Client: The target is a PUA domain-containing protein from Pseudomonadota.

Target sequence: MTDSLILDVDEGKALAPGHSLLSIGVTAVEGDFERGEAVACRTADGREIARGLVNYSSPEARRIARKPSGEIEAILGNIDEPELIHRDNMVLR

Starting nanobody, numbered sequentially along the chain: QVQLVESGGGLVQPGGSLRLSCAASGSNYFLWFNGWYRQAPGEQRESVASMMMTMLNRYADSVKGRFTISRDNAKNTVALQMNSLKPEDTAVYYCHASHFMLNTLDSYWGQGTQVTVSS

Modelled complex:
């Protein structure tokens, strides 16, 4: 079982060098991980298109999945960072 | 091959301070993510403090204001300054690091260093 973030179609298309992964583009979170672990970014059909160091733990990521970045601080209480995976911490496949 | 070695643990009285250090062997590369985790007997490992390139440092609520994570680029080390220590801080502390090298994401854990806070 691979720790994964499942991307919606639009986010899967947009993910490119220079583009960070934002919470609104994540439809599901698989596995258990802490901040700073490497996780896979997969399309709905299971294809891995990127891998990166995640900025949120899996419980946090589940709470903010599908949410606009502007809602993150309200949901998590003390964090105001829009990226689930920053572009500089990501490798495209 | 990267090895992480923690140091600085020991026995200290409540209210005291310790500075943990984590050194990476294998030199000449950046550490992109650094975290300190702790585990007491019979408990699950928990995140204590973390830092990541381009992102904010984070701390567990139980240590905010008392612990500070920092990096010394000249020494290629990451430290955890622990002040106002309490018996509940007693645990084995582990260093965790993740990095890019030649477009590869890798993650490493240290063997741990014991911190005991007891009167």
């Amino acid at each position: 079982m691979t720790d994964s973030l499942i991307l919606d179609v639009d986010e899967g298309k947009a993910l490119a060098p220079g583009h960070s992964l934002l919470s609104i583009g994540v439809t599901a979170v698989e596995g258990d991980f802490e901040r700073g672990e490497a996780v896979a970014c997969r399309t709905a059909d299971g294809r891995e298109i990127a891998r990166g160091l995640v900025n949120y733990s899996s419980p946090e990521a589940r709470r903010i999945a599908r949410k606009p970045s502007g809602e993150i601080e309200a949901i998590l209480g003390n964090i105001d960072e829009p990226e689930l995976i920053h572009r500089d911490n990501m490798v495209l496949r | 091959q990267v090895q992480l070695v923690e140091s600085g643990g020991g026995l200290v009285q409540p209210g005291g301070s310790l500075r943990l250090s984590c050194a990476a062997s294998g030199s000449n590369y950046f550490l992109w993510f650094n975290g300190w985790y702790r585990q007491a007997p019979g408990e699950q490992r928990e995140s204590v403090a973390s830092m990541m390139m381009t992102m904010l440092n984070r701390y567990a609520d139980s240590v905010k204001g008392r612990f500070t994570i920092s990096r010394d680029n000249a020494k290629n080390t990451v430290a955890l300054q622990m002040n106002s220590l309490k018996p509940e801080d007693t645990a084995v502390y582990y260093c965790h690091a993740s990095h890019f090298m030649l477009n590869t994401l890798d993650s490493y854990w240290g063997q741990g260093t014991q911190v005991t806070v007891s009167s």

Consultant: Every structure and binding effect here comes from computer prediction, not laboratory measurement.

Client: What happens with M52->Y and M55->G in the binder's CDR2?

Consultant: The calculation strongly disfavors this candidate and finds no reliable pose. Originally, M52 rests against target R35 and N55, and M55 against target N55, E81, E83 and H86. Tyrosine may crowd its site, while glycine gives up side-chain packing altogether.

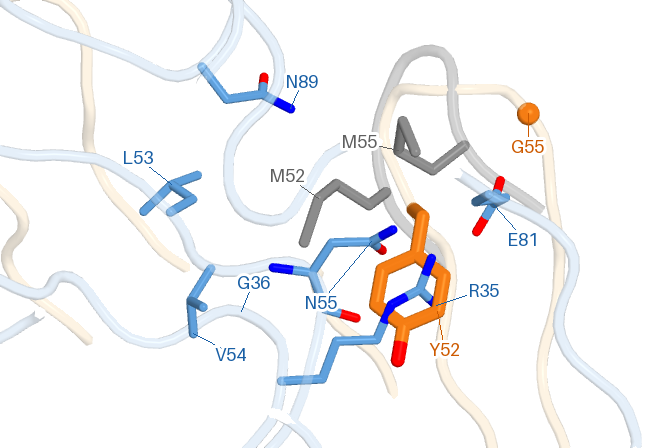
M52->Y and M55->G overlaid on the earlier pose near target R35, N55 and E81, with old side chains gray, new ones orange and target residues blue. In every panel, a dashed line is a polar contact in that particular model; the text goes by what most predictions agree on, which may be fewer bonds.

Client: And S98->W with N103->E, in CDR3?

Consultant: These are heavily disfavored, leaving the docking uncertain. S98 hydrogen-bonds to the backbone of target G36, where tryptophan may be too large. N103 only grazes target V91, so its contacts explain little.

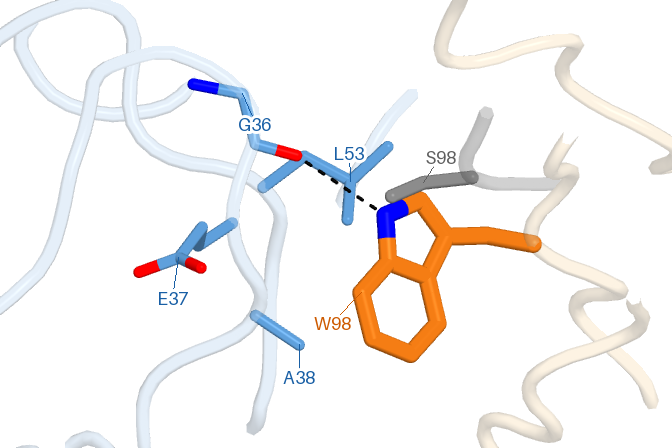
S98->W beside target G36, E37, A38 and L53.

Client: What about F100->Y and L105->Y in the same loop?

Consultant: The calculation rates them about level with the start, which remains the running best. Position 100 keeps target V91 but trades N89 and M90 for R51 and L53. Position 105 keeps target A38 and adds E37 and L53, while binder M52 also reaches L53. This largely nonpolar strand surface seems to accommodate the rings without rewarding them.

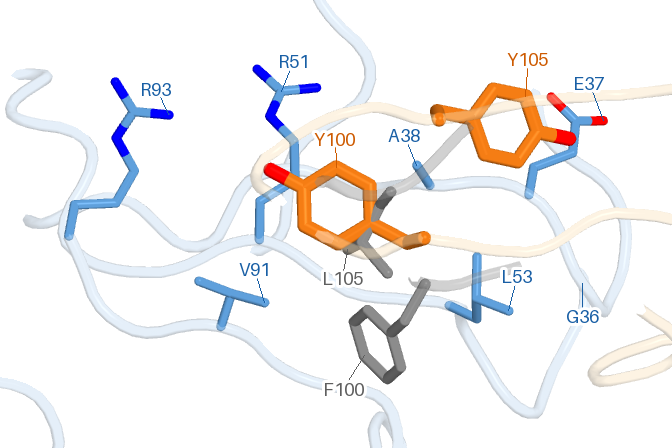
F100->Y and L105->Y among target A38, R51, L53 and V91.

Client: How do S50->R and R58->H in CDR2 fare?

Consultant: They are sharply disfavored, with no dependable pose. S50 hydrogen-bonds to target R35, so arginine there could bring crowding and repulsion. R58, despite its own proximity to R35, forms a salt bridge with target E81, hydrogen-bonds to N55 and packs against Y56 and I79. The shorter, mostly neutral histidine probably cannot do all that.

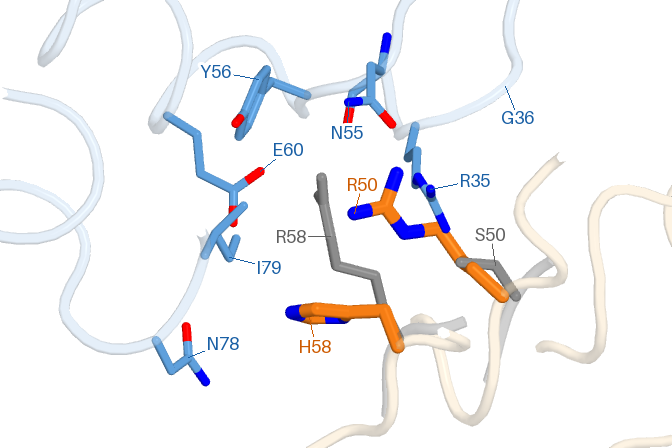
S50->R and R58->H overlaid on the earlier pose near target R35, N55, Y56 and I79.

Client: Suppose F33->R in CDR1 accompanies M55->G?

Consultant: That candidate is strongly disfavored and cannot be placed reliably. F33 lies against target R35 and G36, so arginine could set like charges together, while glycine again strips away M55's packing.

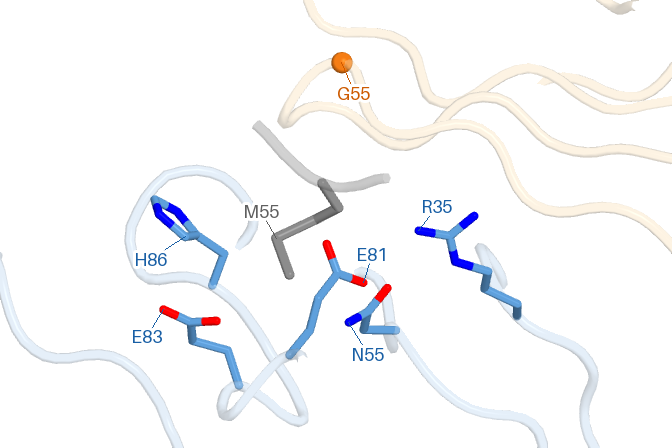
M55->G overlaid on the earlier pose near target N55, E81, E83 and H86.

Client: What of M53->W in CDR2 with S98->N?

Consultant: The calculation disfavors them by a wide margin, and the pose is unresolved. Binder M53 merely brushes target N89, but tryptophan needs more room. Asparagine can hydrogen-bond, though its extra length may spoil serine's fit against target G36.

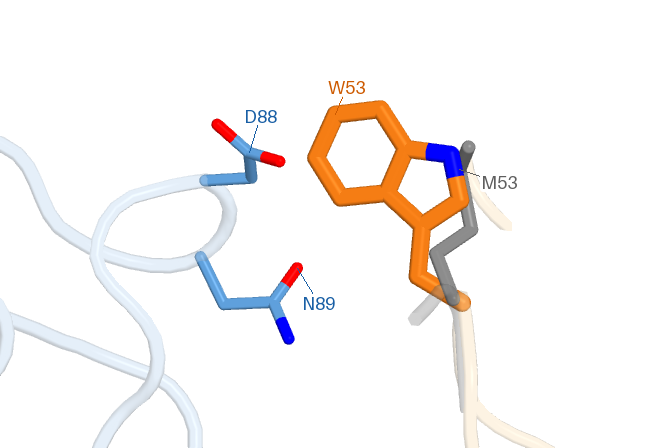
M53->W beside target D88 and N89.

Client: And L31->I in CDR1 with M55->G?

Consultant: This too is heavily disfavored, without a credible pose. L31 has no consistent target contact and isoleucine is chemically similar. Suspicion therefore falls on glycine, which removes packing and may loosen CDR2, although it never appears alone.

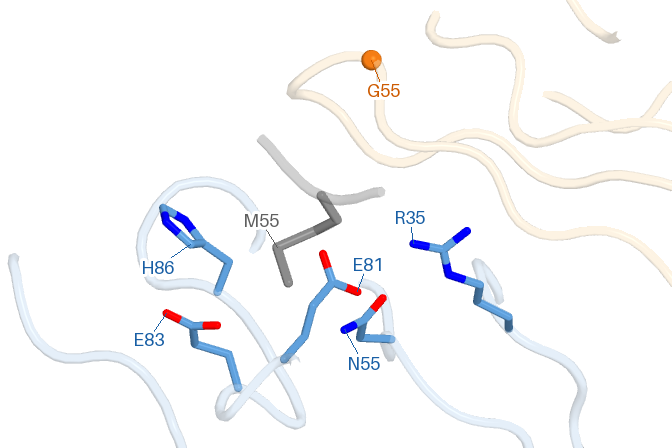
M55->G overlaid on the earlier pose beside target R35, N55, E81 and H86.

Client: How about L56->N and R58->N in CDR2?

Consultant: They come out strongly disfavored, with placement uncertain. Binder L56 packs against target E81 and makes backbone hydrogen bonds to R35 and E81, bonds asparagine could in principle retain. Losing R58's reach and its salt bridge to E81 seems the likelier cost.

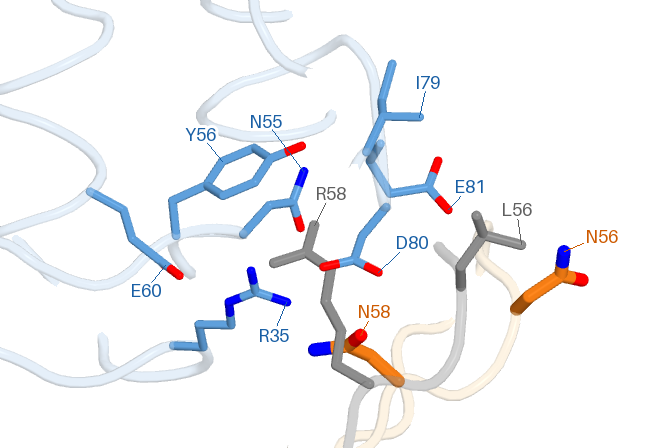
L56->N and R58->N near target R35, N55, I79 and E81.

Client: What if M55->G is paired with F100->A?

Consultant: The calculation sharply disfavors the pair and settles on no pose. Alanine cannot cover target N89, M90 and V91 as F100's ring does, so CDR2 and CDR3 probably lose packing together.

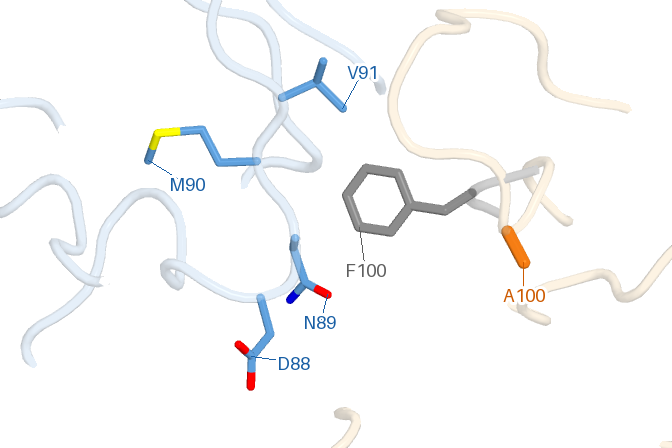
F100->A overlaid on the earlier pose near target N89, M90 and V91.

Client: And S50->R with L105->G?

Consultant: These are also heavily disfavored, with no trustworthy docking. Arginine again replaces a small hydrogen-bond partner of target R35, and glycine removes the nonpolar side chain resting on target A38. Either could be responsible.

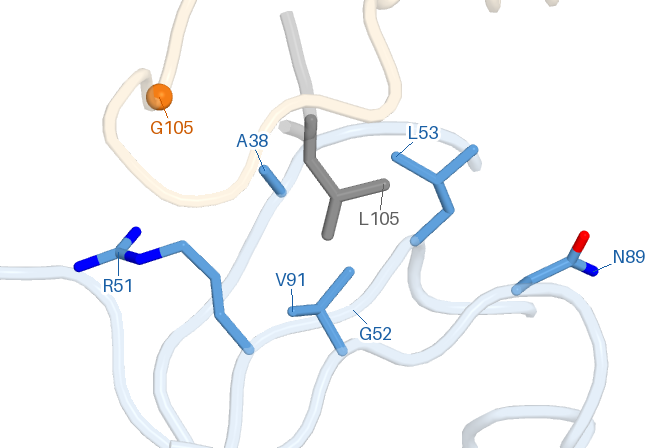
L105->G overlaid on the earlier pose near target A38, R51, L53 and V91.

Client: What do S50->A and N103->K do?

Consultant: They leave the candidate strongly disfavored and its pose undetermined. Alanine is small but lacks the hydroxyl that bonds to target R35, hinting that size alone is insufficient. However, lysine adds positive charge near target R51 and R93, which could also hurt.

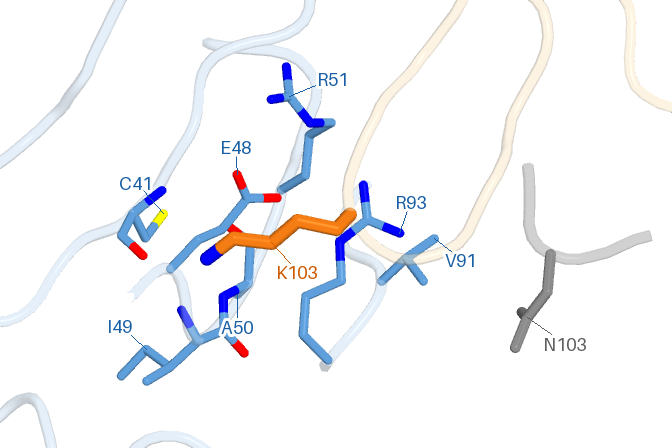
N103->K overlaid on the earlier pose near target R51, V91 and R93.

Client: How does F33->R combine with L105->V?

Consultant: The combination is disfavored by a large margin and yields no reliable complex. Arginine may repel target R35, while valine, though still nonpolar, may be too short to match leucine's contact with target A38.

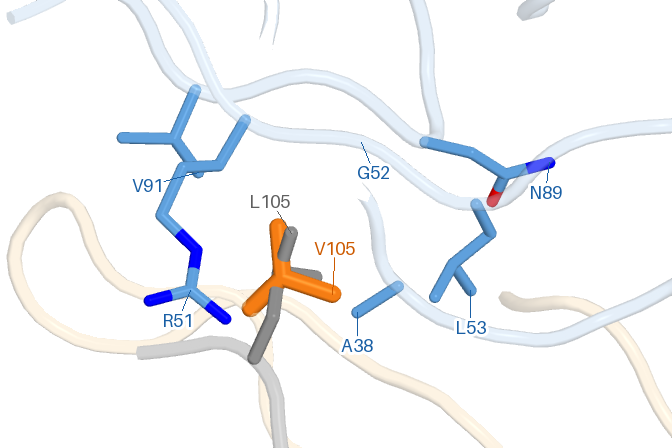
L105->V beside target A38, R51, L53 and V91.

Client: And M52->F with F100->A?

Consultant: The calculation heavily disfavors them, leaving the pose in doubt. A rigid ring may fit against target R35 and N55 less easily than flexible methionine. Alanine's lost packing around target V91 could equally explain it.

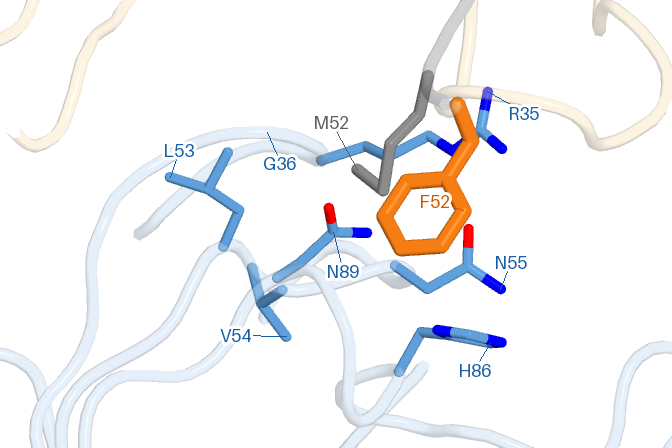
M52->F overlaid on the earlier pose near target R35, G36, L53 and N55.

Client: What about F33->L with L56->K?

Consultant: This candidate is favored by the calculation and becomes the running best. Locally, contacts shrink: L33 loses steady touch with the target, and K56 only skims target R35 and E81. Binder T54 also leaves target H86, and binder M55 leaves target N55 and E83.

The gains lie elsewhere. In the binder's framework, R45 forms a salt bridge with target E37 and S47 a backbone hydrogen bond with target E34, while CDR2's M52 reaches target G36. The nanobody may be seated slightly differently, but neither mutation can be credited alone.

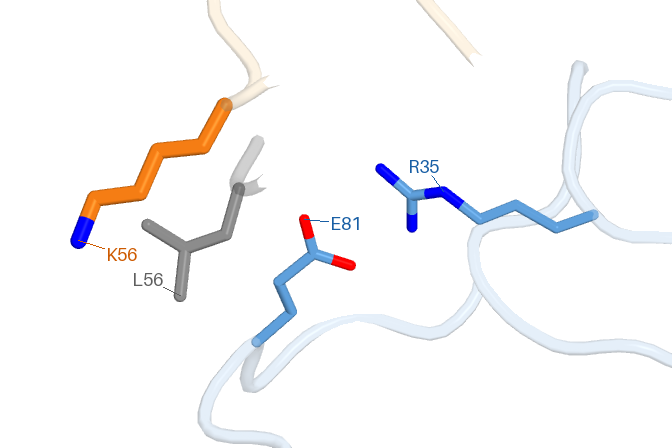
L56->K beside target R35 and E81.

Client: On that background, what of N34->S in CDR1 and K56->R?

Consultant: The calculation favors these, so both carry forward into a new running best. S34 preserves asparagine's hydrogen bond to the backbone of target G36, and R56 restores a backbone hydrogen bond to target R35. Binder M53 now packs against target D88, and T54 regains target H86. Arginine may suit the acidic surroundings of target E81, but no salt bridge from R56 is predicted, and serine may contribute too.

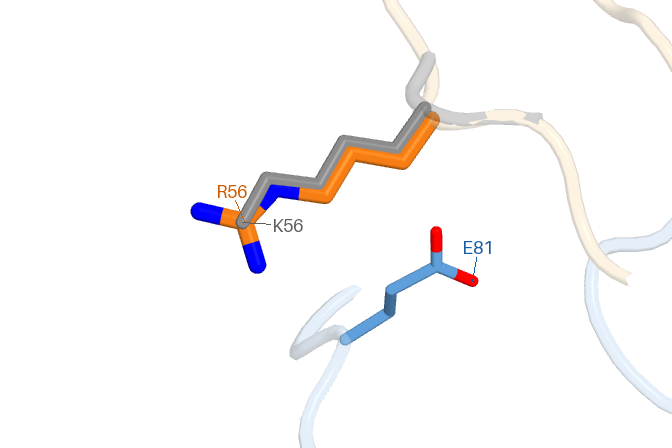
K56->R beside target E81.

Client: And R56->Y with T104->S in CDR3?

Consultant: They are strongly disfavored against the running best, with no secure pose. R56 bonds to target R35 through backbone, and T104 hydrogen-bonds to target R93. Both replacements could in principle keep those bonds, so the contacts leave the drop unexplained.

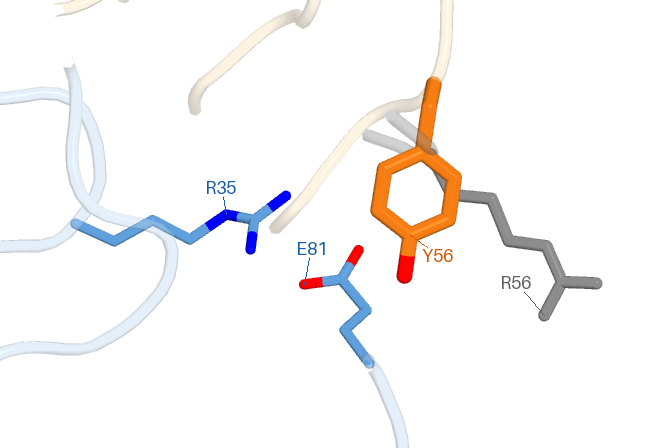
R56->Y overlaid on the earlier pose near target R35 and E81.

Client: What happens with R56->K and N103->A?

Consultant: That candidate is sharply disfavored, and its docking is unclear. Lysine may forfeit the bond to target R35, yet it appeared in a favored design, albeit alongside binder N34. This casts suspicion on alanine, though N103's faint contacts with target V91, L92 and R93 offer little explanation.

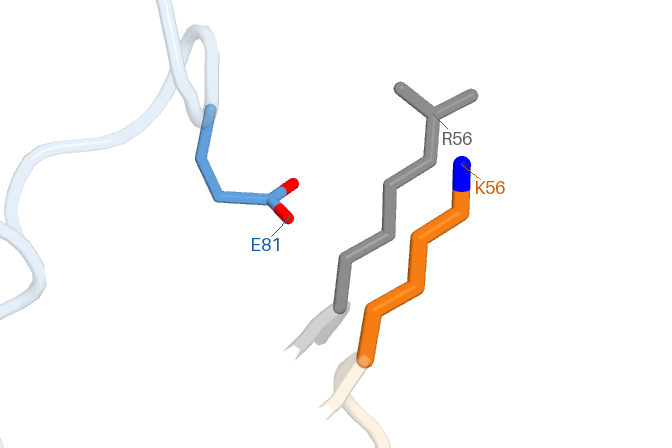
R56->K beside target E81.

Client: And M52->Q with N103->M?

Consultant: The calculation heavily disfavors both together and gives no convincing pose. M52 now nestles against target R35, G36, L53, V54 and N55, where polar glutamine may fit poorly. N103 might help shape CDR3, but that is conjecture.

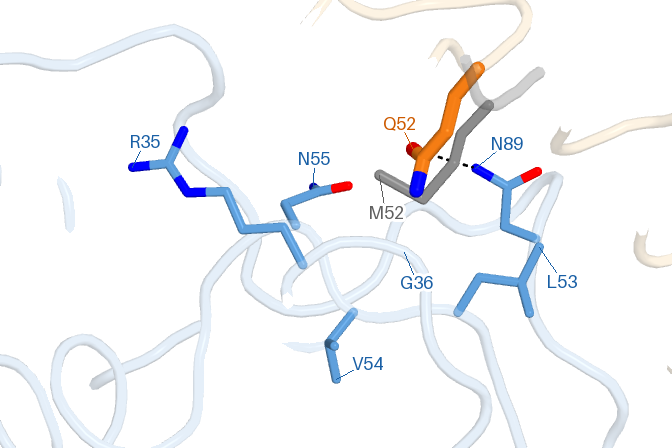
M52->Q among target R35, G36, L53, V54 and N55.

Client: Which design is best overall?

Consultant: The one carrying F33->L, N34->S and L56->R, reached by way of K56. The calculation favors it over the start and models its interface confidently.

Final sequence: QVQLVESGGGLVQPGGSLRLSCAASGSNYFLWLSGWYRQAPGEQRESVASMMMTMRNRYADSVKGRFTISRDNAKNTVALQMNSLKPEDTAVYYCHASHFMLNTLDSYWGQGTQVTVSS

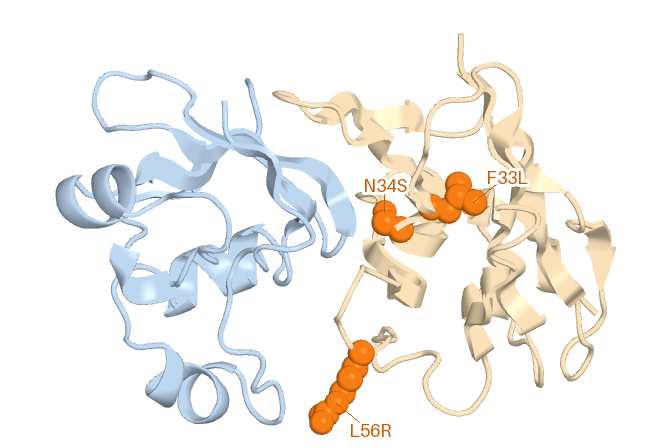
The final complex, with the target pale blue, the binder pale orange and side chains that differ from the start as orange spheres.

Client: What does this target want from a binder?

Consultant: Around target R35 and G36, the predictions favor small hydrogen-bonding side chains at binder positions 34 and 50, with flexible, nonpolar methionine at 52. They favor R58 bridging to target E81, M55 packing against E81 and H86, and arginine at 56, with M53 and T54 meeting target D88.

Over the target strands bearing A38, L53 and V91, they favor substantial hydrophobic side chains at binder 100 and 105, where paired tyrosines change little. Serine at 98 fits beside these, and T104 bonds to target R93. The framework contributes too, with Y37 and S47 against target E34 and W109 against target E37.

The predictions argue against glycine at binder 55, shrinking 58, 100 or 105, enlarging 98, rings or glutamine at 52, arginine at 33 or 50, and replacing N103. Every mutation came with a partner, so these warnings are inferences rather than isolated effects.